# Designing a nanobody against a DUF1496 domain-containing protein

Target sequence: MKIANITFMLIGLSLSFNTYAKEYRGEIQSLGTGSLYGERCEFDSCAVIMVEDSHVGTCGPDSWDFVIRTDTESGKATLSQVLTAYTTGKEVVIGGTGKCDLMSTVESLKYIYFKFK

Starting nanobody, numbered sequentially along the chain: QVQLVESGGGLVQAGGSLRLSCGASGTTSILDAWGWYRQASGKQRELVASININGRKKYADSVKGRFTISRDNAKNTVYLQMNSLKPEDTAVYYCKALEIYGAKDYFYWGQGTQVTVSS

Co-folded model of the target and the binder:
């Protein structure tokens, strides 16, 4: 039970978060969908993303860098955006949660957006 | 049953180098990914480097530029070349491998090898 450590965000004030995962900035290298990834994941519907260069976080080792739960509306919207980025080759910014809560070896994706033109 | 065995640890002076090896036995398959972890006394185990089946490498910021991970698929072995070692690199180093088979993740851990960097 780590209530005190969690609740008070540690002095830095945590201002929230004591640790922000680094954002990935670049292209999408690969995208995987299908029942194989659902079976690897806490939910039956997940998609996995490979990027060109990402830091080593707490999740790994794996060939995949980020995972999205795709049985939610926000997950489906995220998948559409990933597909668009993959097919156009446009750069994106991806932030992860820093957690391995969907797949034990893959960081869960928090947000993705296209880089400003 | 897949077994991982690390070797190459030891005592080295600051600024020195070591090369760790981790060999897998009990499989003919190329493993899907490898990682090197370290755990210093009283600290959480941390991933310091990983390499995937295509040879793409990742490094923790604390070791980037000093450590190099590599793999030899013919020997079913992963390596960690550690250069410019610092006392803060002192830890037990573990290798970990991932095998994906039948949509399940199988993880294998080595027993660990001690690296001690003296000042």
């Amino acid at each position: 039970m780590k209530i005190a450590n969690i609740t008070f965000m540690l002095i830095g004030l945590s201002l929230s978060f004591n640790t922000y995962a680094k954002e990935y900035r670049g292209e999408i290298q690969s995208l995987g969908t299908g029942s194989l990834y659902g079976e690897r994941c806490e939910f039956d519907s997940c998609a996995v993303i490979m990027v060109e260069d990402s830091h080593v976080g707490t999740c790994g080792p794996d060939s995949w860098d980020f995972v999205i739960r795709t049985d939610t509306e926000s997950g489906k919207a995220t998948l559409s955006q990933v597909l668009t980025a993959y097919t156009t080759g446009k750069e994106v910014v991806i932030g992860g949660t820093g957690k391995c809560d969907l797949m034990s070896t893959v960081e869960s994706l928090k947000y993705i957006y296209f880089k400003f033109k | 049953q897949v077994q991982l065995v690390e070797s190459g640890g030891g005592l080295v002076q600051a600024g020195g180098s070591l090369r760790l090896s981790c060999g897998a036995s009990g499989t003919t398959s190329i493993l899907d990914a490898w990682g090197w972890y370290r755990q210093a006394s009283g600290k959480q185990r941390e991933l310091v480097a990983s390499i995937n089946i295509n040879g793409r490498k990742k490094y923790a910021d604390s070791v980037k530029g000093r450590f190099t991970i590599s793999r030899d698929n013919a020997k079913n072995t992963v390596y960690l070349q550690m250069n410019s070692l610092k006392p803060e690199d002192t830890a037990v180093y573990y290798c970990k491998a991932l095998e994906i088979y039948g949509a399940k993740d199988y993880f294998y851990w080595g027993q660990g090898t001690q690296v001690t960097v003296s000042s």

All structures and binding effects described here come from computation, not measurement.

1. Problem: Evaluate L98→Q with I100→Y in the nanobody's CDR3: better binder, worse binder, or equivalent? Solution: A worse binder, by prediction. The original leucine rests against target D62 and the isoleucine against target R40. The variant cannot be placed reliably, so its contacts are unknown and neither change can be singled out. The starting nanobody remains the working design.

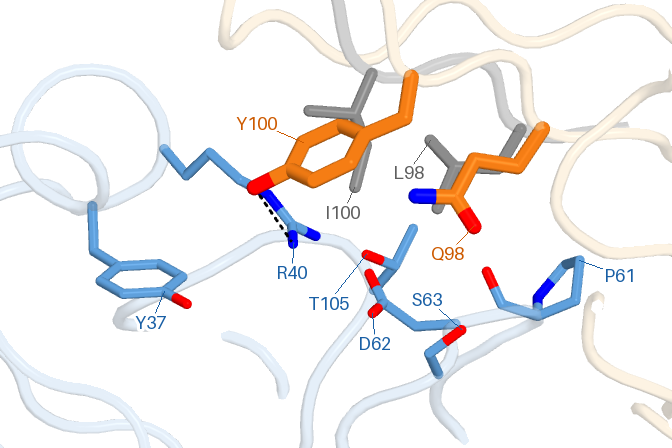
L98→Q and I100→Y near target R40 and D62, with old side chains gray, new ones orange and target residues blue. The close-ups each come from a single predicted structure, whose polar contacts are dashed; a bond that most other predictions lack is treated as absent in the text.

2. Problem: With K58→E in CDR2 and A103→T and D105→N in CDR3, would you call the result stronger or weaker? Solution: Much weaker in the model, with no dependable pose. Binder K58 and D105 originally form salt bridges with target D65 and R40, respectively, while A103 touches target E39. Reversing one charge and removing the other plausibly undoes both pairings.

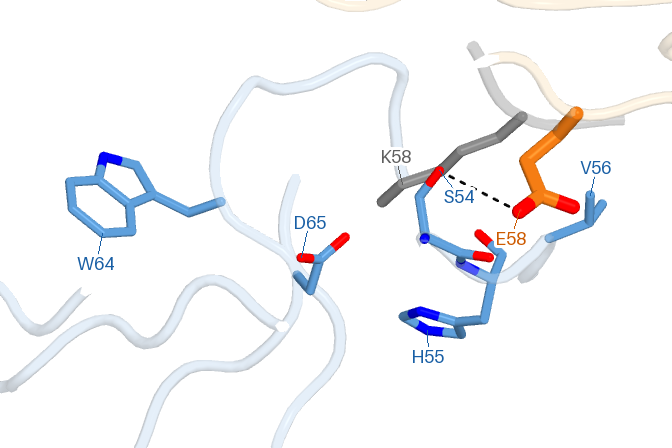
K58→E beside target V56 and D65.

3. Problem: Predict the consequence of S50→F and Y59→T, both in CDR2, for target engagement. Solution: Weaker engagement is expected. Binder S50 lies against target P61, whereas Y59 only grazes target V56. Phenylalanine may crowd the proline, but the variant's placement is too uncertain to tell.

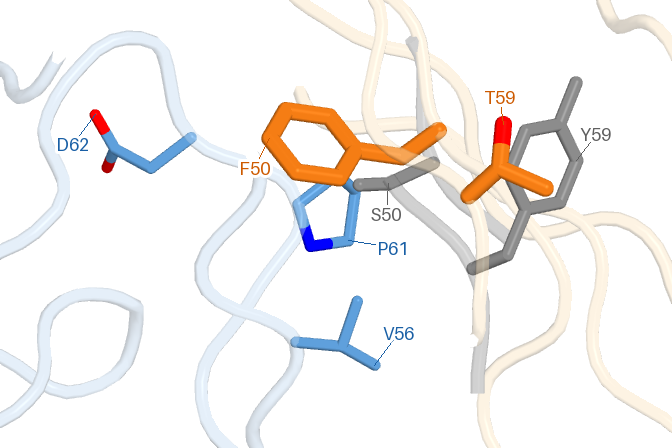
S50→F and Y59→T near target V56 and P61.

4. Problem: Is K57→R in CDR2 with F107→L in CDR3 predicted to strengthen or weaken binding? Solution: Predicted to strengthen it, and both changes enter the working design. Neither residue at 57 holds a steady target contact, and L107 meets target T105 as phenylalanine does. Binder L47 and S50 lose their packing on target G60 and P61, respectively. These contacts do not explain the gain.

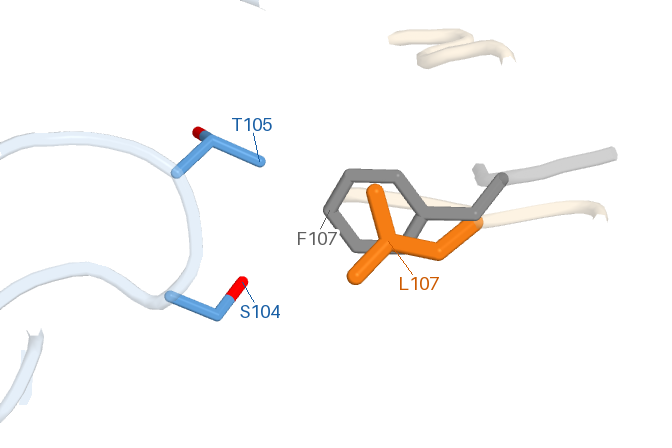
F107→L beside target S104 and T105.

5. Problem: Evaluate A103→G in CDR3: better, worse, or equivalent? Solution: A better predicted binder, so the change is kept. Alanine presses on target E39, while glycine only brushes the target's helical residues L36, E39 and R40. Losing the methyl group may relieve crowding or let the loop bend more comfortably.

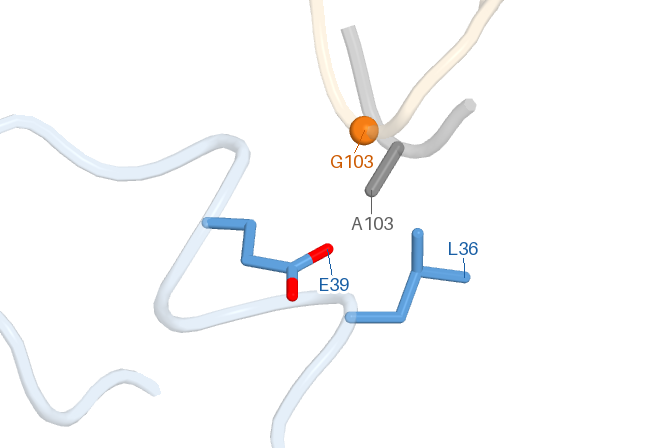
A103→G near target L36 and E39.

6. Problem: If G35→L is made in CDR1, is the binder stronger or weaker? Solution: Far weaker, as computed. Binder G35 sits just within reach of target P61, and the leucine variant has no reliable pose. There may be no room here for a bulky side chain.

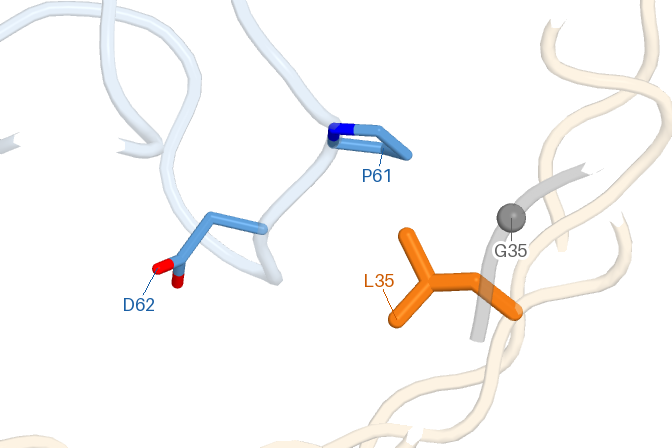
G35→L near target P61 and D62.

7. Problem: Predict how A33→Y in CDR1 and K96→W in CDR3 affect engagement. Solution: Predicted engagement is much weaker. Binder A33 fits against target P61 and D62, while K96 touches P61 and hydrogen-bonds to the target backbone at G60. Two large rings could obstruct this loop, although the new contacts cannot be established.

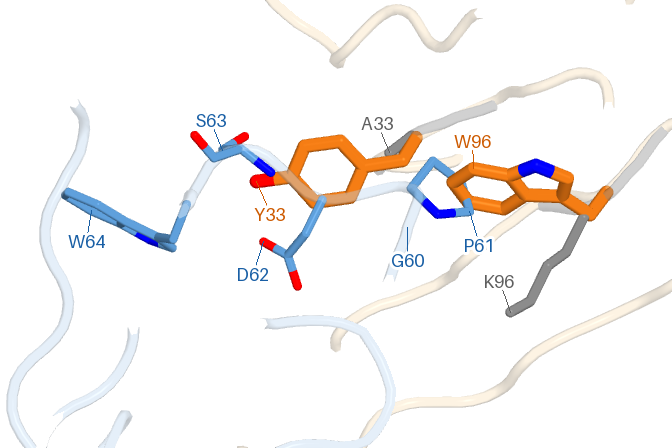
A33→Y and K96→W, laid onto the earlier design's pose, near target G60, P61 and D62.

8. Problem: Are G35→L, L98→F and L107→F together predicted to strengthen or weaken binding? Solution: Predicted to weaken it greatly, leaving no trustworthy pose. In the working design, both CDR3 leucines contact target T105, and L98 also meets target D62. G35→L is very damaging alone, so this variant says little about either phenylalanine.

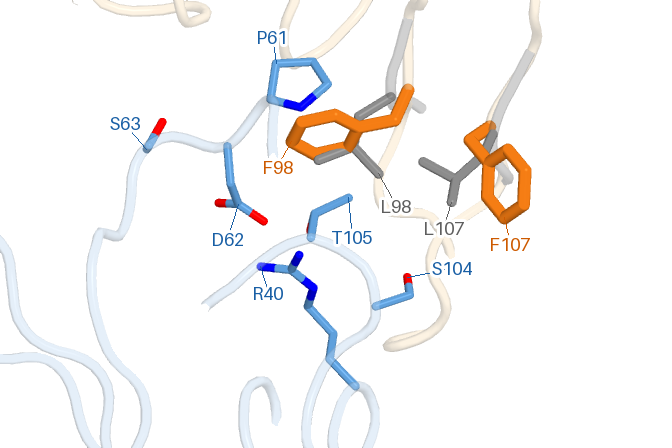
L98→F and L107→F, overlaid on the earlier design's pose, near target D62 and T105.

9. Problem: Evaluate R56→Y in CDR2: better, worse, or equivalent? Solution: About equivalent in the prediction, and R56 stays. Arginine lies against target M50, hydrogen-bonds to the backbone of target V51 and forms a salt bridge with target D65. Tyrosine retains only the M50 contact, suggesting that the polar bonds are dispensable or that ring packing compensates.

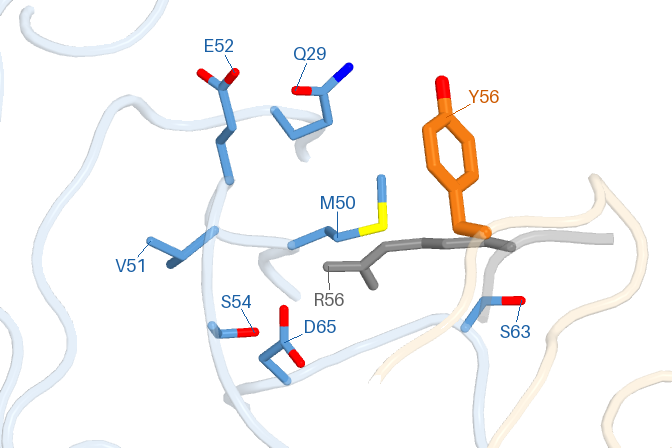
R56→Y near target M50, V51 and D65.

10. Problem: Would K96→Q, G103→R and D105→Y in CDR3 give a stronger or weaker binder? Solution: A far weaker one is predicted, with its placement unresolved. The variant replaces the lysine that bonds to target G60 and the aspartate that pairs with target R40. It also puts a positive charge near R40. Any of these could contribute.

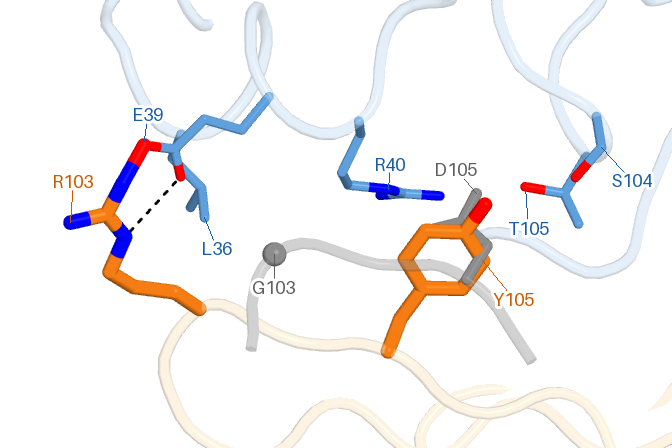
D105→Y and G103→R near target E39 and R40.

11. Problem: Predict the consequence of R56→P for engagement. Solution: Modelled engagement weakens, despite a new hydrogen bond from binder D105 to target S104. Proline keeps the contact with target M50 but loses the bonds to V51 and D65. Tyrosine loses those too without a clear cost, so proline's constrained backbone or smaller size is the likelier cause.

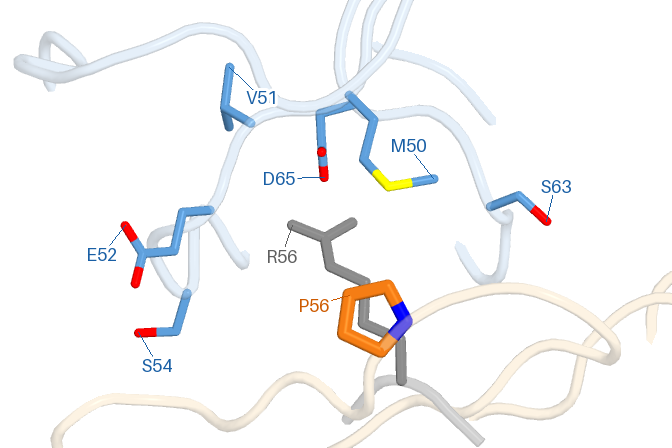
R56→P near target M50, V51 and D65.

12. Problem: Is the R56→Q, Y59→K and L98→N variant predicted to strengthen or weaken binding? Solution: Predicted to weaken it sharply, without a credible pose. Binder position 56 tolerates tyrosine, and Y59 hardly reaches target V56, which casts some suspicion on losing L98's packing against target D62 and T105. The three effects cannot be separated, however.

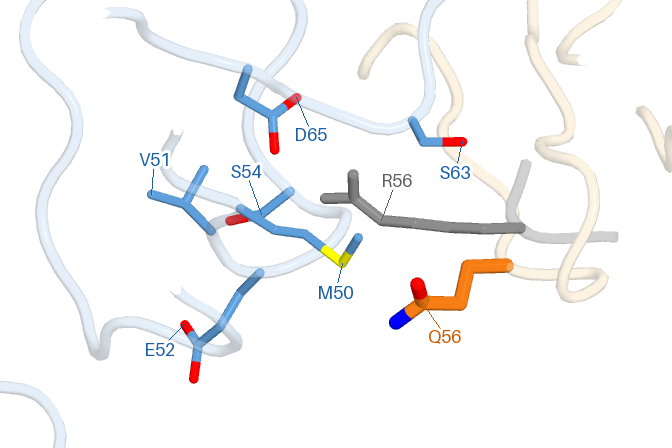
R56→Q near target M50, V51 and D65.

13. Problem: Evaluate W34→I in CDR1 with K58→E and Y59→D in CDR2: better, worse, or equivalent? Solution: Far worse by computation, and the new contacts are uncertain. Binder K58 lies along target S54 and V56 and pairs with D65, which two added acids might repel. Binder W34 scarcely touches target P61, but this position usually supports the nanobody's core.

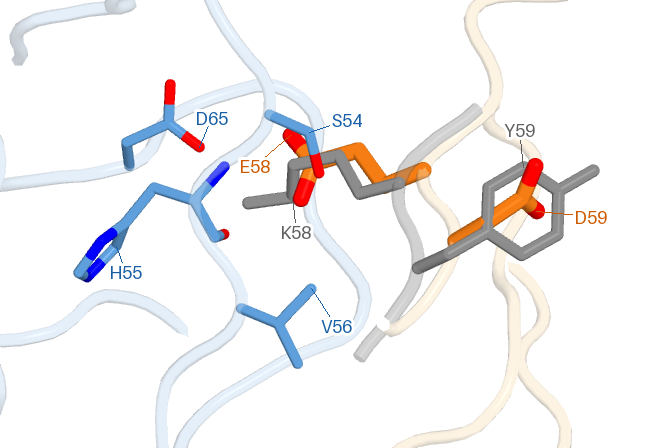
K58→E and Y59→D near target S54, V56 and D65.

14. Problem: With G35→L and Y59→D, would you call the binder stronger or weaker? Solution: Much weaker in the model, which finds no convincing pose. The original residues only skim target P61 and V56, respectively. Crowding by leucine could account for the result, as in variant 6, leaving the aspartate's effect unknown.

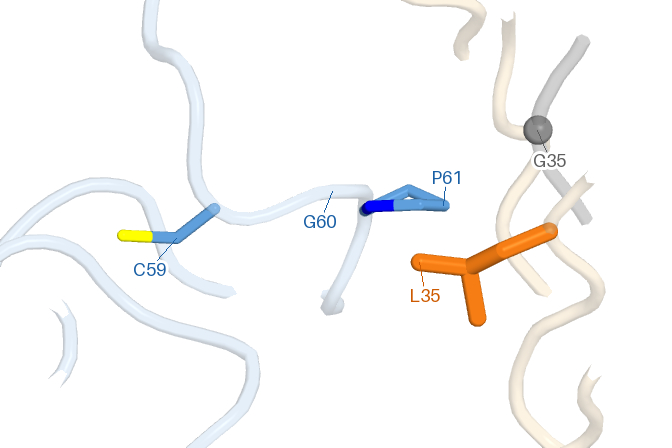
G35→L beside target C59, G60 and P61.

15. Problem: Predict what D105→I in CDR3 does to engagement. Solution: Much weaker engagement is expected. Isoleucine still touches target R40 but cannot form aspartate's salt bridge, and binder I100 loses its own contact with R40. The charge pairing apparently outweighs any benefit of removing a negative charge from beside target D62.

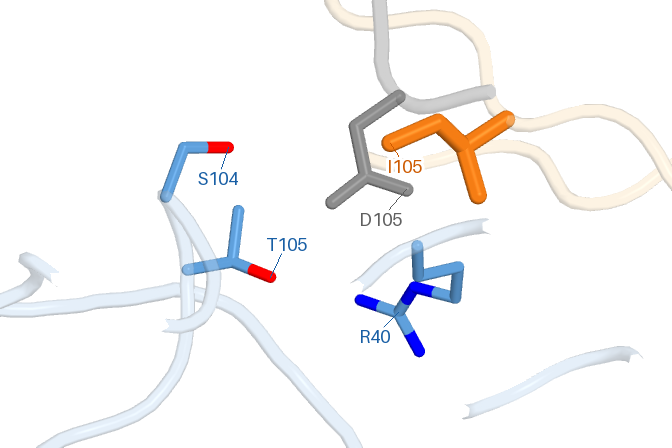
D105→I near target R40, S104 and T105.

16. Problem: Are R56→A, L98→V and D105→G predicted to strengthen or weaken binding? Solution: Predicted to weaken it severely, with no settled placement. All three shorten side chains that touch the target: R56 at M50, V51 and D65, L98 at D62 and T105, and D105 at R40. Given variant 15, losing the R40 salt bridge may be enough.

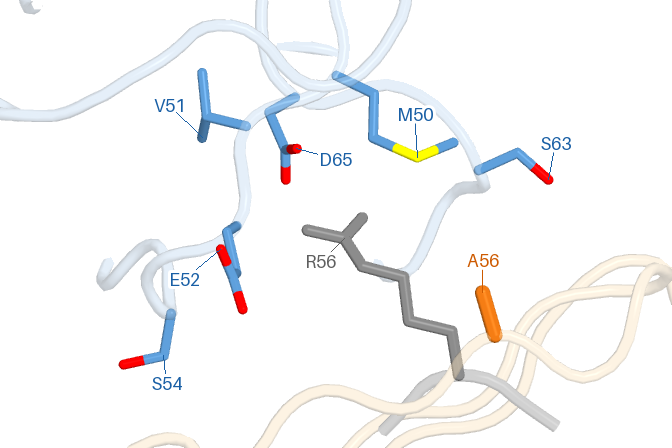
R56→A near target M50, V51 and D65.

17. Problem: Evaluate K58→G, L98→F and L107→N: better, worse, or equivalent? Solution: A far worse predicted binder, whose pose is unclear. Glycine removes a salt bridge to target D65, while the two leucines against target T105 give way to a larger ring and a polar amide. Lost charge pairing and disturbed packing may both matter.

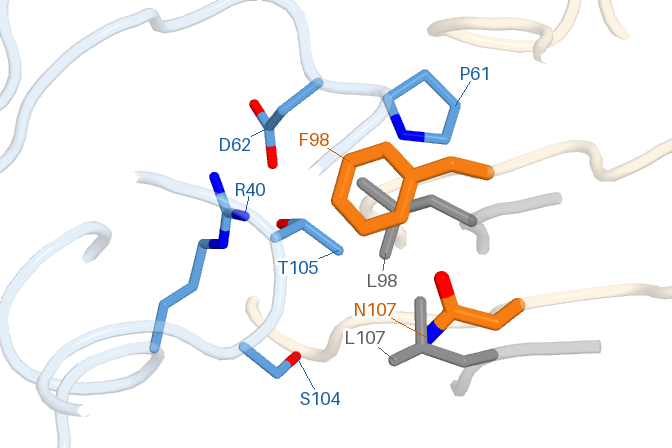
L98→F and L107→N near target D62 and T105.

18. Problem: Would L31→I in CDR1 with N52→S and N54→L in CDR2 make a stronger or weaker binder? Solution: Stronger, by prediction, and all three changes are kept. Binder S52 preserves the packing on target S63 and adds a hydrogen bond to it. L54 also rests on S63, whereas N54 has no steady contact, and position 31 has none either way. Nearby, binder R56 gains a salt bridge to target D53, and K58 gains packing and a backbone hydrogen bond with target H55. In the framework, L47 loses contact with target V56, and D61 loses its salt bridge to target K22. A closer fit around S63 may explain the gain, though no change is isolated.

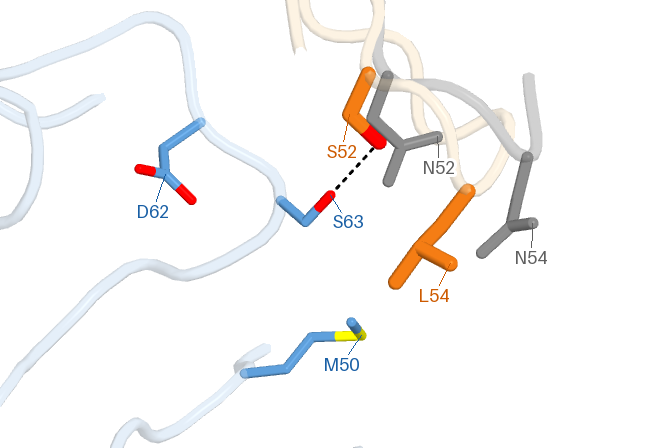
N52→S and N54→L near target M50, D62 and S63.

The best design overall carries L31→I, N52→S, N54→L, K57→R, A103→G and F107→L. It is predicted to bind far better than the starting nanobody, and its interface is modelled with confidence.

Final sequence: QVQLVESGGGLVQAGGSLRLSCGASGTTSIIDAWGWYRQASGKQRELVASISILGRRKYADSVKGRFTISRDNAKNTVYLQMNSLKPEDTAVYYCKALEIYGGKDYLYWGQGTQVTVSS

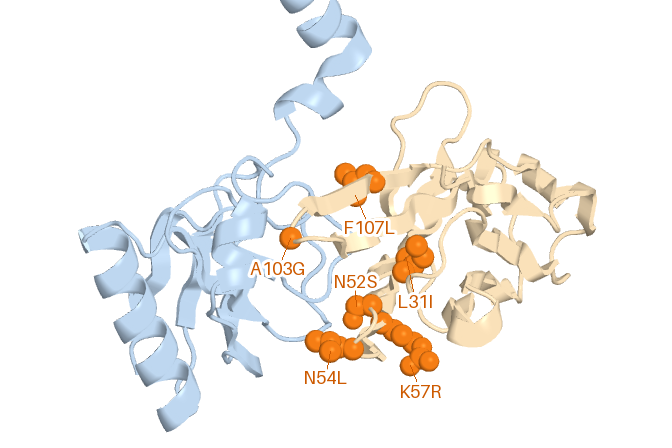
The final complex, with the target pale blue, the binder pale orange and side chains that differ from the start as orange spheres.

The predictions favor a binder that fits closely around the target's G60–S63 loop. Binder A33 and G35 stay small beside P61, while framework Y37 and CDR3 K96 hydrogen-bond to the G60 backbone. A small hydroxyl side chain at 52 and a leucine at 54 meet target S63, although the evidence for them comes from a combined variant.

At target R40, the predictions favor an acidic binder residue at 105, with I100 packing alongside, and glycine at 103, whose backbone bonds to that of R40 in the final model. Binder leucines 98 and 107 cover target T105. Binder K58 supplies a positive partner for target D65, though its value is never tested alone, and position 56 accepts arginine or tyrosine against target M50.

The clearest things to avoid, by prediction, are leucine at 35, proline at 56 and loss of the acid at 105. Combined variants also argue, less firmly, against large rings at 33, 50 and 96, an acid at 58, and replacing L98.